Student: A phenylalanine stands out near the C-terminal end of this target, an acyl-CoA thioesterase from Euryarchaeota.

Target sequence: MFGMAHGGAIFSLLDGAFEMAANSHGTVAVALSMNITYIKPPSIGDVLYAEAGEVSKSGRIGTYAINVKTEGDNLIAICQALAYRKRDKLPFLD

Starting minibinder: ERTVIMKLDLLEDGFTLEAKYVDDDFSIEYYGYYYNNGTFIALIKYYNKKKDEYYYYDYYYFI

Computed backbone of the complex, before any changes:
């Protein structure tokens, strides 16, 4: 169906942005949940941007908001995600 | 406060991923490509600013 191949690409983009944001604290973060809403399918040739930002944190739990838009600012998908920050540092930091 | 932007270029036979993150302590560059045969290739470059050291990682897996 039209959304299956594009759904995988959109998820990969959301997940990549989310994981980089969650790990930006310098410690290992693991995903607890991701709630994705697909708004509009993209077209072949589109350039998509995912923007992931931390909207709050409480103890070790971080809440992230991610949106996916085309280069022309059309909304493709949104996601709310939670990450748990472990005590372990990322392997490239000391 | 921290915001990450990742770019995807949607192609007929796959897609590419690209991101860069920079702060006072380190930077990360991420480049990925998915092929129509279901494989994924990624190159990730980490730079530790305190140590002035670069770490390069490549990943290959089937999706």
């Amino acid at each position: 169906m039209f959304g299956m191949a594009h759904g995988g690409a959109i998820f990969s983009l959301l997940d990549g942005a989310f994981e980089m944001a969650a790990n930006s604290h310098g410690t290992v973060a693991v995903a607890l949940s991701m709630n994705i809403t697909y708004i509009k399918p993209p077209s072949i040739g589109d350039v998509l941007y995912a923007e992931a930002g931390e909207v709050s944190k409480s103890g070790r739990i971080g809440t992230y908001a991610i949106n996916v838009k085309t280069e022309g600012d059309n909304l493709i998908a949104i996601c709310q995600a939670l990450a748990y920050r472990k005590r372990d540092k990322l392997p490239f930091l000391d | 406060e921290r915001t990450v932007i990742m770019k995807l270029d949607l192609l007929e036979d796959g897609f590419t991923l690209e991101a860069k993150y920079v702060d006072d302590d380190f930077s990360i560059e991420y480049y990925g490509y998915y092929y129509n045969n279901g494989t994924f290739i990624a190159l990730i470059k980490y730079y530790n600013k305190k140590k002035d050291e670069y770490y390069y990682y490549d990943y290959y897996y089937f999706i």

How does the binder meet it?

Tutor: All structures and outcomes here are model predictions, not experimental findings. That residue, target Phe92, touches binder Phe26, Ile28, Tyr46 and Tyr55. The binder's first strand also pairs with the target's backbone from Gly45 to Glu54, while side chains from its first two strands cover the target helix carrying Leu13 and Met20.

Student: With that design as the reference, what does R2E/L10F do?

Tutor: Predicted binding is unchanged. Binder Glu2 hydrogen-bonds to target Ser24 but loses the backbone pairing with Glu54. Binder Phe10 reaches target Ala9 and Leu48, giving up Ile44 and the backbone bonds to Gly45 and Asp46. Gains and losses may cancel.

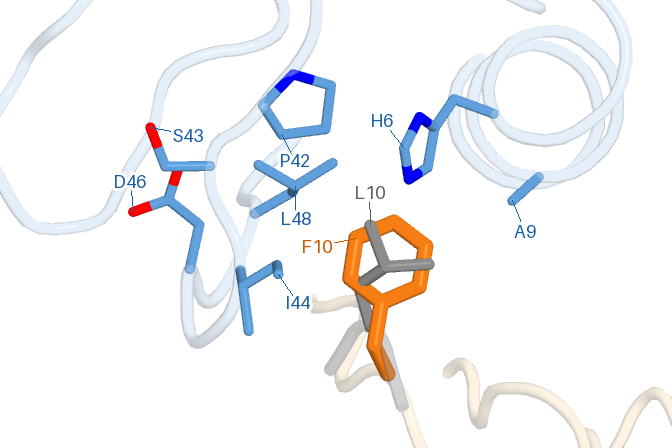
L10F near target His6, Ala9, Pro42 and Leu48, with the old side chain gray, the new one orange and target residues blue. Each close-up shows one of several predicted models, with close polar atoms joined by dashes; a bond that most other predictions lack is treated as absent in the text.

Student: And R2K alone?

Tutor: It is computed to be neutral. Lysine keeps the positive charge and the hydrogen bond to target Ser24's backbone, though pairing with Glu54 is lost.

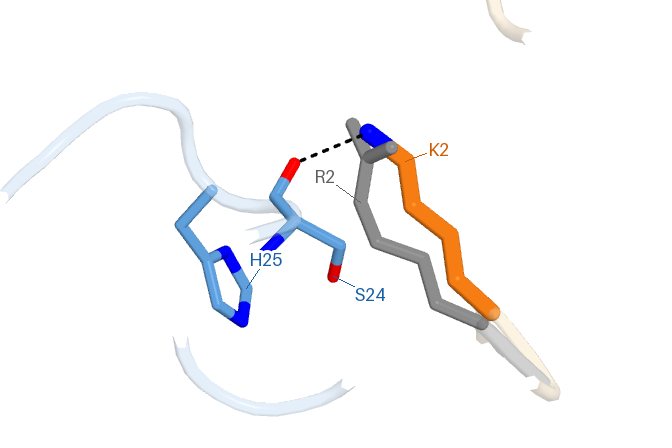
R2K beside target Ser24 and His25.

Student: What about E12V/F15V?

Tutor: Predicted binding is sharply reduced, and the binder cannot be placed reliably. In the reference, Glu12 touches target Ile44 and Phe15 covers target Ala9 and Ser12. Valine may be too short to replace that ring, but either mutation could be responsible.

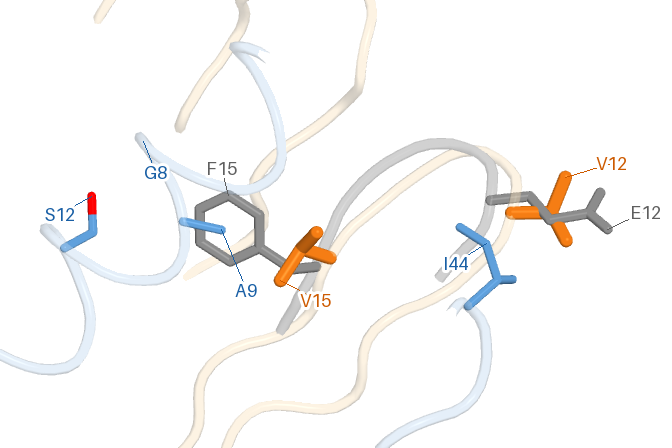
E12V/F15V with target Ala9, Ser12 and Ile44.

Student: How does E1S/L8M fare?

Tutor: This candidate is predicted to bind more tightly and becomes the reference. Like leucine, binder Met8 sits against target Ala9, Leu13 and Leu48 and pairs with Leu48's backbone. Binder Glu1 only grazes target Glu54, and Ser1 makes no lasting contact. Flexible methionine may fit the hydrophobic patch better, but the contacts don't show why, and neither mutation is isolated.

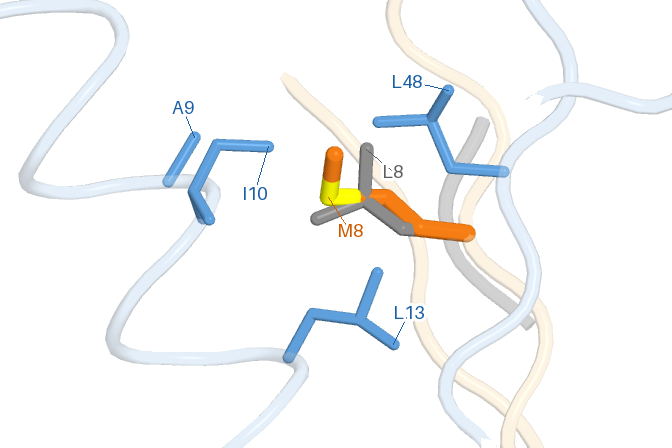
L8M among target Ala9, Ile10, Leu13 and Leu48.

Student: What does K7R do on that background?

Tutor: Predicted binding stays level. Arginine lies on target Val47 and Tyr49, as lysine does, and adds a hydrogen bond to Tyr49, while binder Phe15 picks up target Met4. The new bond may merely replace one with water.

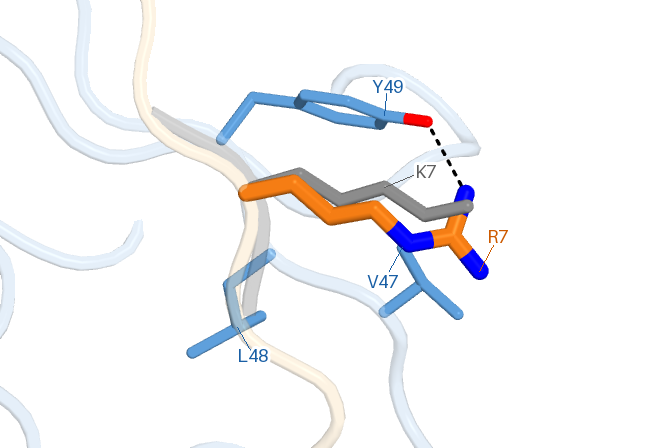
K7R beside target Val47 and Tyr49.

Student: And T3V?

Tutor: No real change is predicted. The similarly shaped threonine and valine both rest against target Glu51, so the hydroxyl seems dispensable. Binder Arg2 gains hydrogen bonds to target Ser24 without evident benefit.

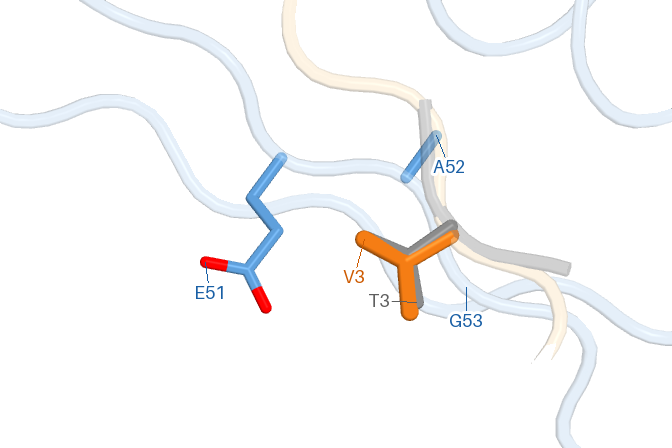
T3V near target Glu51, Ala52 and Gly53.

Student: What happens with D9T/Y55F?

Tutor: The pair is computed to be neutral. Binder position 9 only brushes target Asp46 and Val47 either way, and Phe55 keeps a ring against target Phe92. Added contacts, from binder Leu10 to target His6 and binder Tyr21 to target Met20, make little apparent difference.

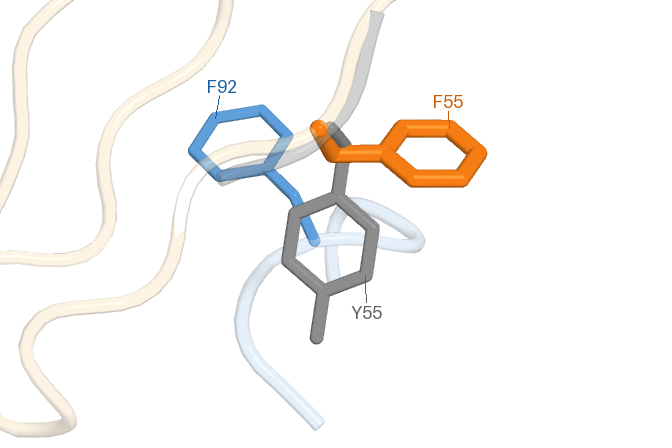
Y55F beside target Phe92.

Student: And K7L/F26Q?

Tutor: It is predicted to impair binding severely, leaving no dependable model of the complex. Binder Phe26 ordinarily nestles against target Ser24, Phe92 and Leu93, a largely hydrophobic setting that probably suits glutamine poorly. Replacing binder Lys7, over target Val47 and Tyr49, could also contribute.

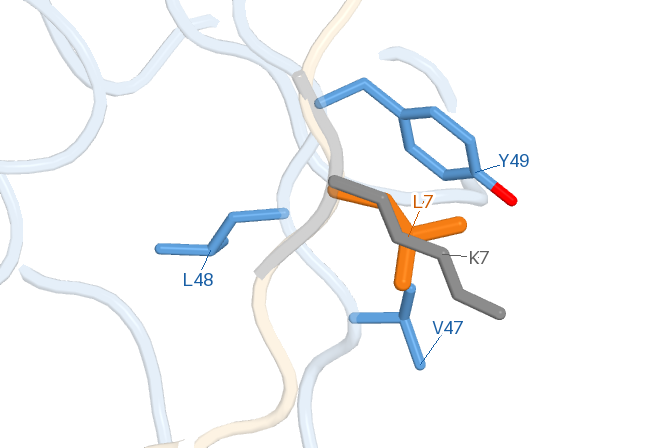
K7L with target Val47, Leu48 and Tyr49.

Student: What about Y55N?

Tutor: Predicted binding is about the same. Asparagine still touches target Phe92, and binder Arg2 gains hydrogen bonds to target Ser24. Binder position 55 apparently needs no ring.

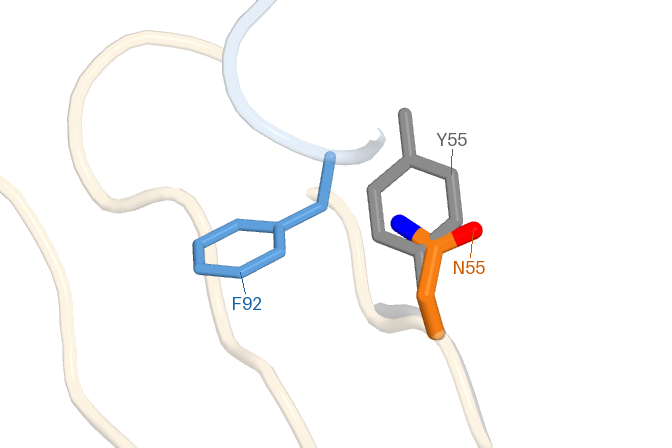
Y55N next to target Phe92.

Student: How does M8V/Y55F do?

Tutor: It is computed to be strongly unfavorable, with no trustworthy binding arrangement. Since Y55F is tolerated alongside D9T, suspicion falls on M8V. Short, branched valine may not fill the space between target Ala9, Leu13 and Leu48 as leucine and methionine do.

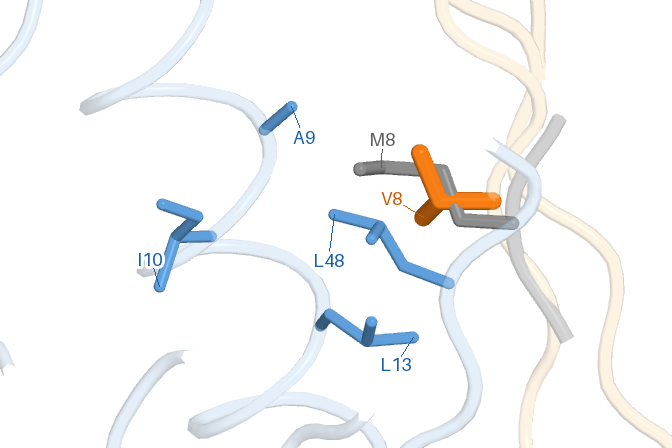
M8V with target Ala9, Leu13 and Leu48.

Student: And K7F/F26Y?

Tutor: This candidate is predicted to bind more weakly. Binder Phe7 keeps target Tyr49 but loses Val47, while binder Tyr26 leaves target Ser24, Phe92 and Leu93 for Gly26. Either loss of packing could explain the decline.

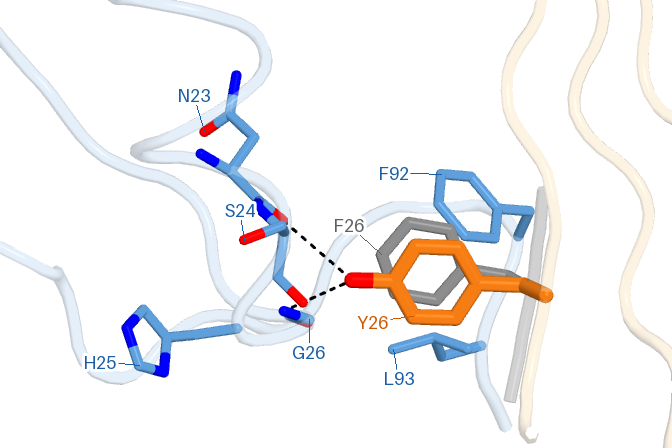
F26Y near target Ser24, Gly26, Phe92 and Leu93.

Student: What does Y46A do?

Tutor: Predicted binding is greatly improved, making this the new reference. Alanine, on the binder's fourth strand, still touches target Phe92, and binder Phe26 now reaches target Leu90. The bulky tyrosine plausibly crowds this region, so trimming it may let the target's C-terminal segment settle against the sheet.

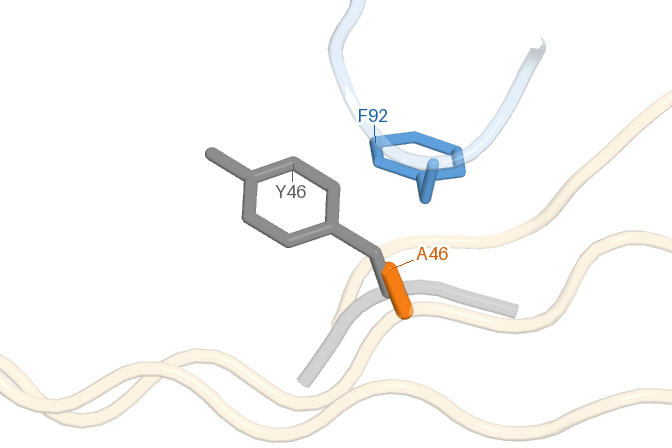
Y46A beside target Phe92.

Student: From there, what about K7R/F62Y?

Tutor: It is predicted to leave binding unchanged. Binder Arg7 again adds a hydrogen bond to target Tyr49, and neither ring at binder position 62 consistently meets the target.

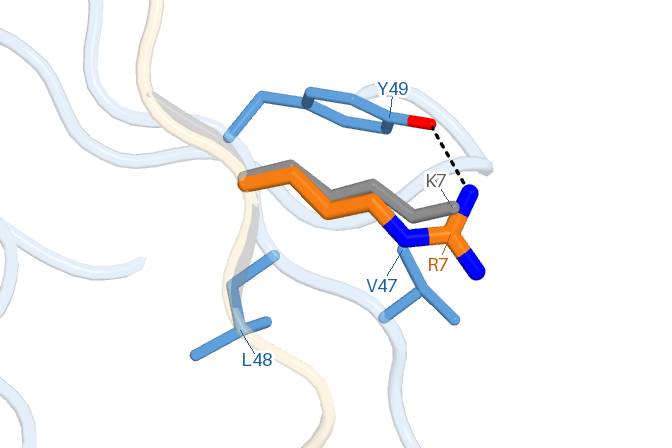
K7R near target Val47 and Tyr49.

Student: And K7R by itself on this reference?

Tutor: That too is computed to be neutral. Packing on target Val47 and Tyr49 persists, and the extra bond to Tyr49 again brings no evident advantage.

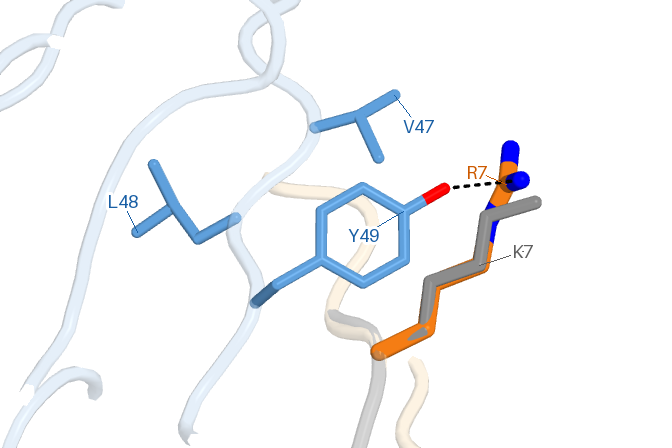
K7R alongside target Val47, Leu48 and Tyr49.

Student: How does Y21F/F26Y fare?

Tutor: Predicted binding holds steady. Binder Phe21 stays on target Ser24. Binder Tyr26 loses target Gly26 and Leu90, but hydrogen-bonds to Ser24's backbone and this time retains Phe92 and Leu93. Tyrosine can therefore fit here, perhaps because binder Ala46 makes room, although the partner mutation also differs.

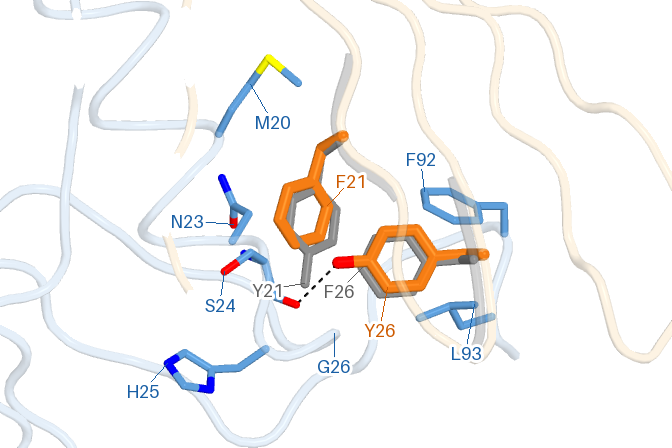
Y21F/F26Y with target Ser24, Phe92 and Leu93.

Student: What about M6S/F15V?

Tutor: This candidate is predicted to bind far more weakly. Binder Met6 spans target Leu13, Gly16 and Ala17; serine keeps the strand pairing and bonds to Leu13's backbone, but packs only against Ala17. Binder Val15 retains target Ala9 and loses Ser12. Elsewhere, binder Val4 gains target Ala17, while binder Phe26 and Tyr30 lose target Gly26 and Met20, respectively. The helix's small residues probably need bulky partners to fill the space above them.

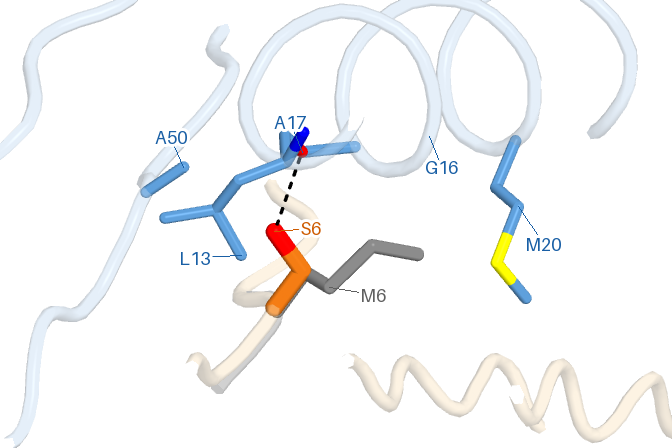
M6S near target Leu13, Gly16 and Ala17.

Student: And V4P/M8E?

Tutor: It is computed to be highly unfavorable, and no reliable complex emerges. Binder Val4 covers target Met20 and Ala21 and pairs with Ala52, whereas proline has no backbone NH to donate. Glutamate would bring charge among target Ala9, Leu13 and Leu48. Either could be disruptive.

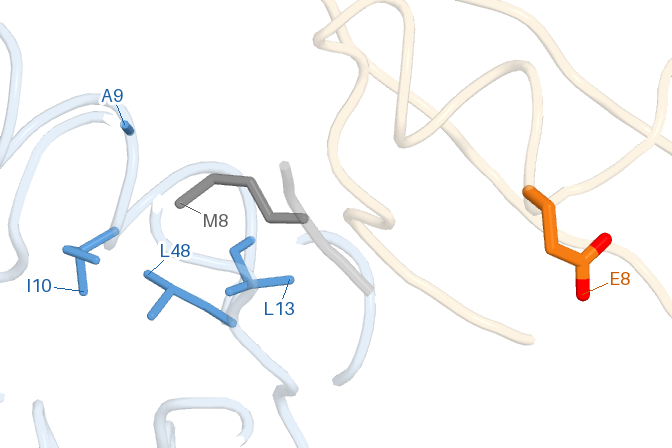
M8E laid onto the reference's pose, with target Ala9, Leu13 and Leu48.

Student: What does Y21Q do?

Tutor: Predicted binding is essentially unchanged. Glutamine trades target Ser24 for packing and a hydrogen bond at Met20. Binder Val4 gains target Ala17 as binder Phe26 loses target Gly26, so the exchanges may balance.

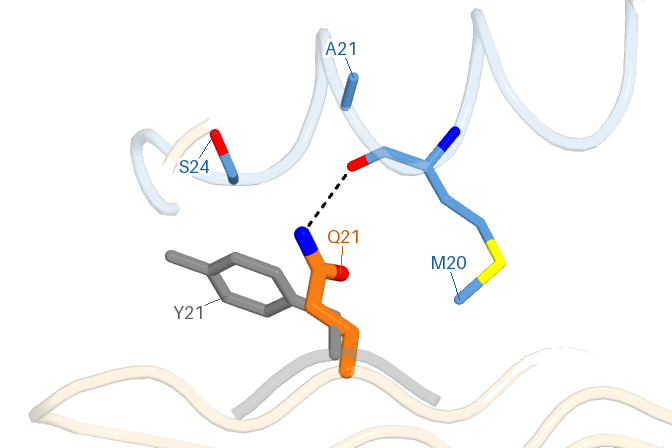
Y21Q near target Met20, Ala21 and Ser24.

Student: Which design comes out best overall?

Tutor: The one carrying E1S/L8M/Y46A, which has a confidently modelled interface and is predicted to bind much more tightly than the start.

Final sequence: SRTVIMKMDLLEDGFTLEAKYVDDDFSIEYYGYYYNNGTFIALIKAYNKKKDEYYYYDYYYFI

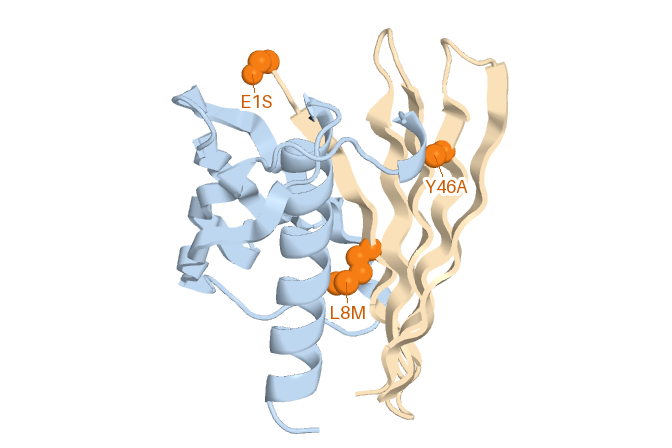
The final complex, target pale blue and binder pale orange, with the E1S/L8M/Y46A side chains as orange spheres.

Student: So what does this target want from a binder?

Tutor: The predictions favor a strand that pairs with the target's own, with hydrophobic side chains at binder Val4, Met6, Met8 and Leu10, backed by Phe15 and Leu17 over the helix. Around target Phe92, they favor an aromatic ring at binder position 26 and a small residue at 46, where alanine gives the clearest single gain.

Binder positions 2, 3, 21 and 55 tolerate the replacements seen in the neutral candidates, as 7 tolerates arginine, and extra hydrogen bonds bring no predicted gain. The changes to avoid, though inferred from paired mutations, are shrinking binder positions 6, 8 or 15, swapping the hydrophobic side chains at 6, 8 or 26 for strongly polar ones, and putting proline in the pairing strand.